Editing a nanobody against a CBM11 domain-containing protein

The target is a CBM11 domain-containing protein from the Cyanobacteriota/Melainabacteria group.

Target sequence: MKSADGWMKDGNPEQYEIGIDDSTVHNASPSLAIRFNSDDEPAGFAAAFQNLEARKFLDKRLRMTAFVKTEQVDGAGLWMRVDGPNEDQPLAFDNMFTRQIKNTTDWKRYEVVLDIPARATGISYGALLNGKGQVWVADFNFEEVGNDVATTVKKPRKTATRSA

Starting nanobody, numbered sequentially along the chain: QVQLVESGGGLVQAGGSLRLSCTASGRLFGIVYMAWFRQAPGKEREFLATVNWVDDSTYYMDSVKGRFTISRDKGKNTVYLQMDSLKPEDTAVYYCTAAKLTPYNPDYWGQGTQVTVSS

Computed backbone of the complex, before any changes:
Amino acid sequence: MKSADGWMKDGNPEQYEIGIDDSTVHNASPSLAIRFNSDDEPAGFAAAFQNLEARKFLDKRLRMTAFVKTEQVDGAGLWMRVDGPNEDQPLAFDNMFTRQIKNTTDWKRYEVVLDIPARATGISYGALLNGKGQVWVADFNFEEVGNDVATTVKKPRKTATRSA
Amino acid sequence: QVQLVESGGGLVQAGGSLRLSCTASGRLFGIVYMAWFRQAPGKEREFLATVNWVDDSTYYMDSVKGRFTISRDKGKNTVYLQMDSLKPEDTAVYYCTAAKLTPYNPDYWGQGTQVTVSS
Repeated sequence: MKSADGWMKDGNPEQYEIGIDDSTVHNASPSLAIRFNSDDEPAGFAAAFQNLEARKFLDKRLRMTAFVKTEQVDGAGLWMRVDGPNEDQPLAFDNMFTRQIKNTTDWKRYEVVLDIPARATGISYGALLNGKGQVWVADFNFEEVGNDVATTVKKPRKTATRSA
Repeated sequence: QVQLVESGGGLVQAGGSLRLSCTASGRLFGIVYMAWFRQAPGKEREFLATVNWVDDSTYYMDSVKGRFTISRDKGKNTVYLQMDSLKPEDTAVYYCTAAKLTPYNPDYWGQGTQVTVSS
């Protein structure tokens, strides 16, 4: 793989390789790849991300899409994080945790849709890989959408009163 | 930078209940998930449940779904694990964890609290 210039990295650099893969393409575009690259059992994850200016999207609903391909992954996904001026926790966050991509899948389009609060100061986005396998991501796209498009933030199931 | 202190472990009879607490202190910047793991003697660590601090959503592994409930106290930086219908196979050291990006691979671990379920 070639160097992933312009991508910031997180996770376990000793067990994971992050780069650009010219041999695995979507619509002739090189892909961002994250690969487990160790003889040892996984002890972590890897993520790659970039920053996006929040100012264009304040008070708007932002849809991020990308195409993802996987090979024998334990769990992969896209993620987006919205930060504010005095951040203890992010203002909004989705990492596809409850809808992770697993195993081997061909190129498929996925989305993350978040509301960007007026006080947002930054947006980070990218991909992650939990455990083993390899994930490829291509063709990130960002679009302002209306409220007819649902956000992808999941809420916890309410405890049913009858299940007690 | 982040310290996690568990409490509430102990000995309980099968079928009983126990509530674990975990208080987080230090620089909590960027933490999205708090979670509970456990490790039984001779076994690998096992992820149990997580709460997302941004939206309060929760997720449970099938082995504990319906019996365990994760929750938090907004004002105290505290997460709880309510454990009901306890079985001898729930005997383990229980760990509180915190993560910035994924709860499966935490950035921070507590020291653990022992839970022992007698038959």

All structures and binding effects here are predicted by computation, and none is measured experimentally.

Problem 1. What happens when the binder's CDR1 takes the edit G30R?

Solution. The edit is a large predicted gain, and it enters the working design. Glycine offers only a backbone hydrogen bond to target D88. Arginine keeps that bond, lies against target R81 and forms a salt bridge with target D83. The charge pairing probably outweighs any repulsion from R81. Elsewhere, binder L28 gains a backbone hydrogen bond to target Q89, and binder L101 reaches target D10.

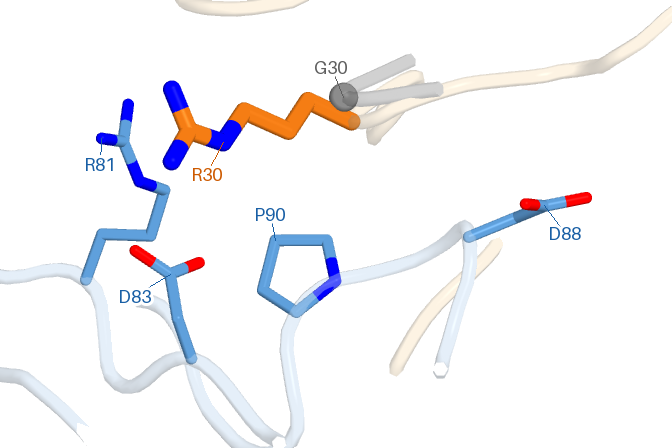
G30R near target R81, D83, D88 and P90, with the old side chain gray, the new one orange and target residues blue. Throughout, dashed lines are the polar contacts of just the one model drawn; some don't hold up in repeat predictions, and the text doesn't count them.

Problem 2. How does the working design respond to M34V in CDR1 and T102S in CDR3?

Solution. The predicted effect is neutral, so neither edit is kept. Binder position 34 has no lasting target contact with either side chain. Serine at 102 touches target F45, as threonine does, and adds a hydrogen bond to target N130 without an evident benefit.

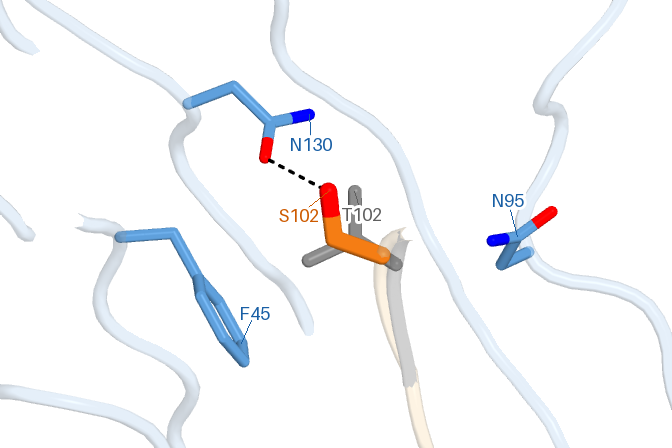
T102S beside target F45, N95 and N130.

Problem 3. What follows from D55F in CDR2 with L101I and N105S in CDR3?

Solution. The calculation strongly disfavors this set, and it is dropped. Binder L101 nestles against target D10, F45, W79 and F93. Isoleucine, which branches closer to the backbone, loses W79 and F93. Binder F55 meets target L91 and A92, whereas aspartate only grazes V153 to K155. Binder S105 preserves asparagine's contacts with target G44, F45 and N130. The lost aromatic contacts are a plausible cause, though this step does not isolate them.

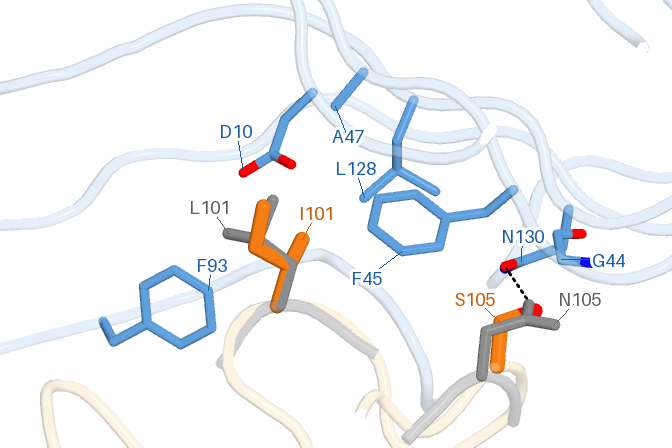
L101I and N105S among target D10, G44, F45, F93 and N130.

Problem 4. How do W53H and S57T in CDR2 fare alongside L101N in CDR3?

Solution. The result is a much poorer predicted binder, and the working design stands. Binder N101 hydrogen-bonds to target D10 and still touches F45, but it too loses W79 and F93. Histidine at binder 53 gives up most of tryptophan's contact with target Q89, while threonine at 57 moves closer to target K154. Both replacements of L101 come with other edits, yet together they suggest that this aromatic patch suits leucine's shape and nonpolar surface.

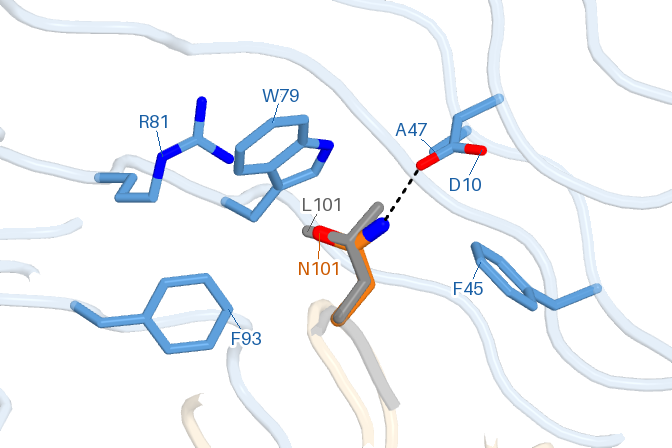
L101N with target D10, F45, W79 and F93.

Problem 5. What is the effect of V32L in CDR1, V54H in CDR2 and Y104T in CDR3?

Solution. The predicted loss is large, and the edits are discarded. In the working design, binder V32 touches target P90 and F93, binder V54 touches P90, and binder Y104 lies against F97. The edited binder cannot be placed reliably, so its contacts cannot explain the result. Crowding near P90 or reduced cover of F97 is only a guess.

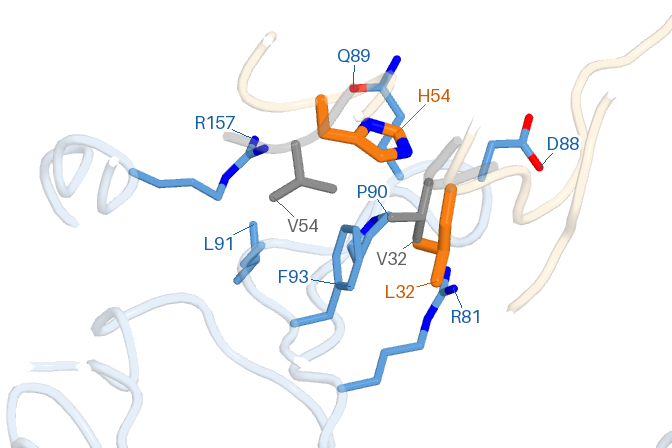
V54H and V32L near target Q89, P90, L91 and F93.

Problem 6. What comes of R27K in CDR1 together with S57R in CDR2?

Solution. The predicted effect is negative, and both edits are left behind. Binder R27 forms a salt bridge with target D88, whereas lysine, despite its matching charge, merely brushes E87. Binder R57 reaches target V153 and K154, which serine hardly does, but brings positive charge near a lysine. Either the lost bridge or the like charges could be responsible.

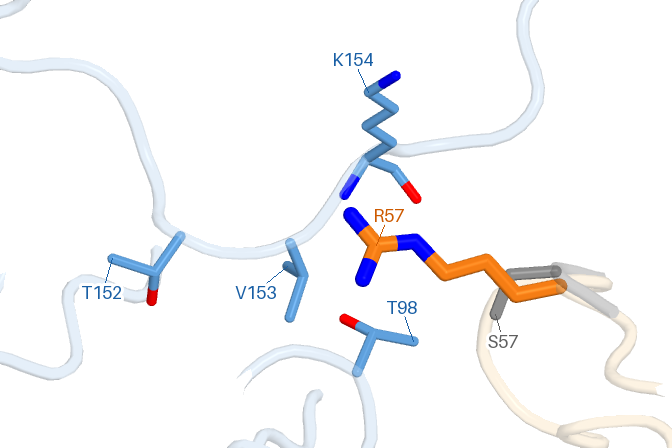
S57R near target T98, V153 and K154.

Problem 7. What does R30L do in CDR1?

Solution. This edit is heavily disfavored by the calculation, so arginine stays. Leucine retains the contact with target R81 and the backbone bond to D88, but cannot form the salt bridge with D83. The contacts that binder L28 and L101 gained in step 1 also disappear. Because this edit is made alone, it is good evidence that nonpolar bulk cannot replace arginine's charged tip here.

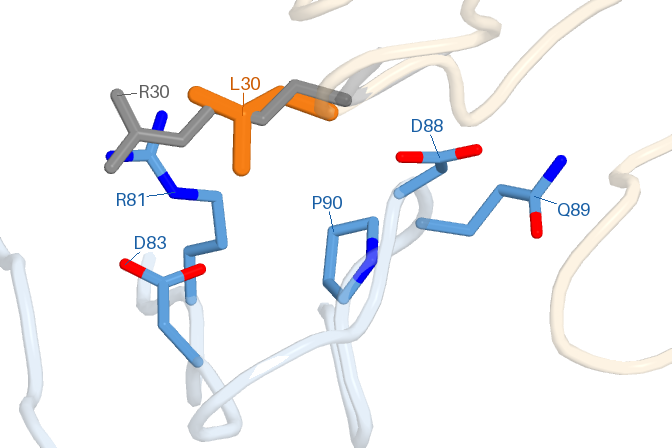
R30L beside target R81, D83 and D88.

Problem 8. Where does R30W in CDR1 lead when joined by P103W and N105H in CDR3?

Solution. It leads to a large predicted loss, and nothing is carried forward. The binder shifts on the target. Its W30 meets target W79 and hydrogen-bonds to D10, abandoning D83 and D88, and binder R27 loses its own bridge to D88. Binder W103 touches target F97 as proline does, while H105 contacts only target G44, without asparagine's hydrogen bonds. The bulky rings may disrupt the fit, but their effects cannot be separated.

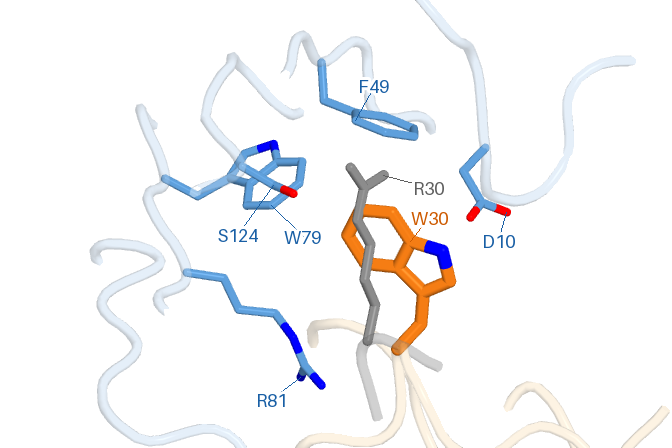
R30W near target D10, W79 and R81, with the old binder laid onto the new pose.

Problem 9. How does the design fare with L28Q in CDR1?

Solution. Predicted binding is essentially unchanged, and leucine remains. Binder L28 makes a backbone hydrogen bond to target Q89, while glutamine only skims D88. That bond therefore seems dispensable, and its loss is an unlikely explanation for the outcomes of other steps.

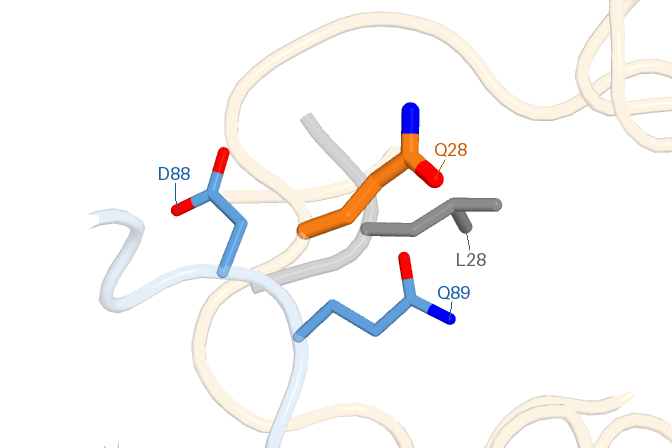
L28Q next to target D88 and Q89.

Problem 10. What do V54I and Y59L do in CDR2?

Solution. They give a poorer predicted binder and are not retained. Binder position 54 still touches target P90, and position 59 still touches F97. Elsewhere, binder L101 loses target D10 and binder T102 gains N130. These small changes do not clearly explain the result, though leucine may fit F97 less well than a tyrosine ring does from this position.

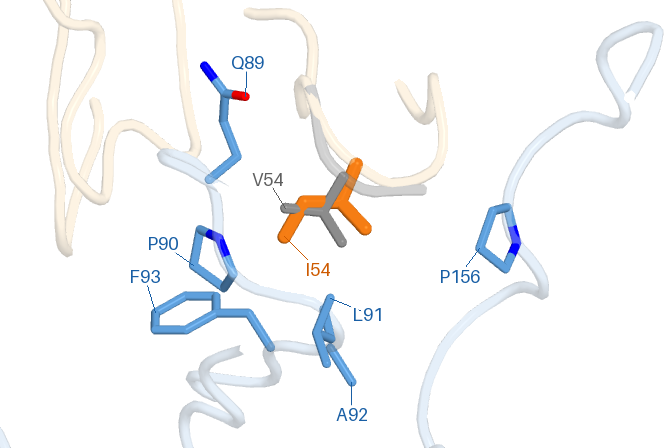
V54I near target P90, L91, A92 and F93.

Problem 11. What is the outcome of T102N and N105H in CDR3?

Solution. The calculation favors the pair, and both join the working design. Binder N102 keeps threonine's contact with target F45 and adds a hydrogen bond to N130. Binder H105 rests against target G44 and F45 but lacks asparagine's hydrogen bonds to G44 and N130. In effect, the N130 bond passes from 105 to 102, while a ring arrives beside F45. Serine makes that bond in step 2 without benefit, so the bond alone probably does not explain the gain.

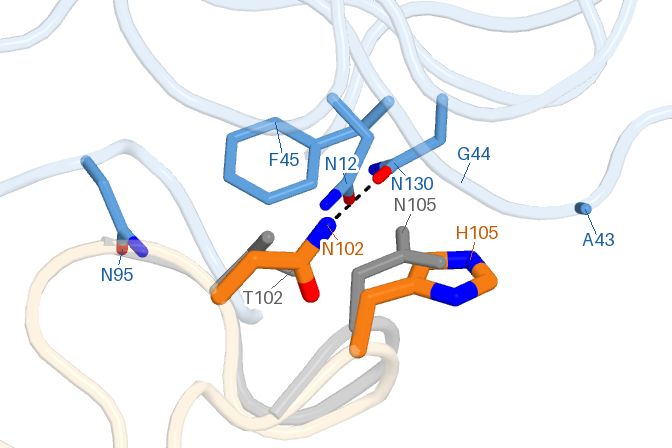
N105H and T102N with target G44, F45 and N130.

Problem 12. How does F29R in CDR1 perform with V54M and Y59M in CDR2?

Solution. The predicted effect is strongly negative, so the working design is unchanged. Binder R29 keeps phenylalanine's contact with target E87 and adds a backbone bond to it. Binder M54 extends valine's reach from target P90 and A92 to L91, and M59 still meets target F97. However, binder R27 loses its salt bridge to target D88, and binder R30 loses its backbone bond there. This loosened hold may outweigh the additions, which include a bridge from binder K100 to target D10.

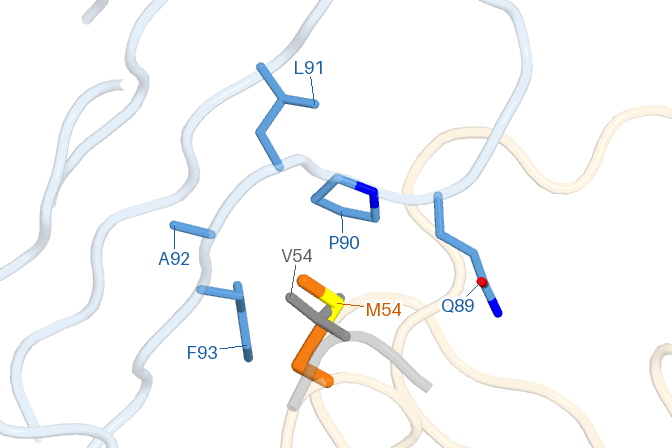
V54M beside target P90, L91 and A92.

Problem 13. What results from R30G in CDR1 with N52S in CDR2?

Solution. The result is a predicted loss, and the pair is set aside. Glycine keeps the backbone bond to target D88 but gives up R81 and the bridge to D83. Binder position 52 makes no persistent target contact before or after. The reversal at 30 is the likelier cause, in agreement with steps 1 and 7.

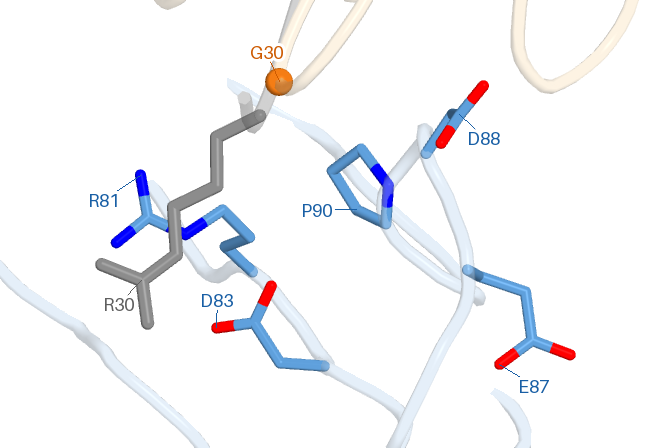
R30G near target R81, D83 and D88.

Problem 14. What happens with S57Y in CDR2 plus P103G and Y104F in CDR3?

Solution. This combination is disfavored by the calculation and is not adopted. Binder Y57 reaches target T98 and K154, well beyond serine's faint contact, and binder F104 preserves tyrosine's contact with target F97. Glycine at binder 103 nearly lets go of F97. Removing proline may cost both nonpolar contact and loop stiffness, although no step tests this edit alone.

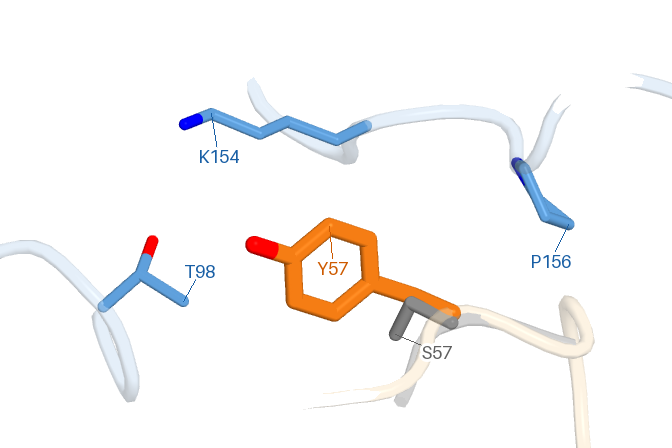
S57Y near target T98, K154 and P156.

Problem 15. How does Y33F in CDR1 fare with K100R and Y104L in CDR3?

Solution. The new design is a better predicted binder, and all three edits are kept. Binder K100 only grazes target D10 and F93, whereas arginine forms a salt bridge with D10. Binder F33 loses tyrosine's hydrogen bond to target N95 but sits against both F93 and N95. Binder L104 maintains the contact with target F97, which framework residue F47 now also reaches, while binder V32 and V54 release target P90. The salt bridge is an appealing explanation, but the credit belongs to the set.

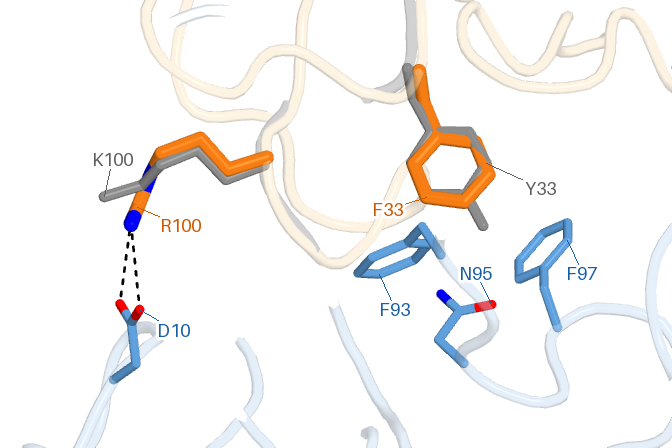
Y33F and K100R with target D10, F93, N95 and F97.

The best design overall carries G30R, Y33F, K100R, T102N, Y104L and N105H. It has a confidently modelled interface and is a far better predicted binder than the start.

Final sequence: QVQLVESGGGLVQAGGSLRLSCTASGRLFRIVFMAWFRQAPGKEREFLATVNWVDDSTYYMDSVKGRFTISRDKGKNTVYLQMDSLKPEDTAVYYCTAARLNPLHPDYWGQGTQVTVSS

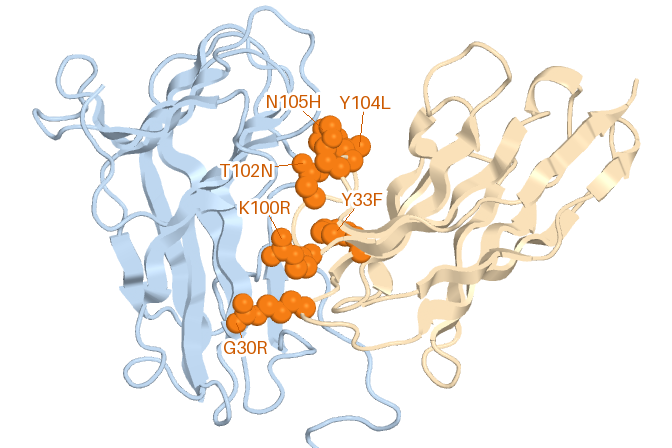
The whole final complex, with the target pale blue, the binder pale orange and side chains that differ from the start as orange spheres.

Against this target, the predictions favor arginines that reach its aspartates. Binder R30 pairing with target D83 has the clearest support, while binder R27 with target D88 and binder R100 with target D10 are supported by combined edits.

They also favor nonpolar cover for the target's aromatic residues: leucine at binder 101 against F45, W79 and F93, a ring at 33 against F93, and binder Y59, P103 and L104 around F97. Near target G44, F45 and N130, the preferred pairing is asparagine at binder 102 with histidine at 105.

The edits to avoid, by these predictions, are those that remove arginine from binder 30, loosen the hold on target D88 or draw binder 101 away from target W79 and F93. Larger side chains at binder 54 and 57 appear only in disfavored combinations, so their extra reach deserves caution.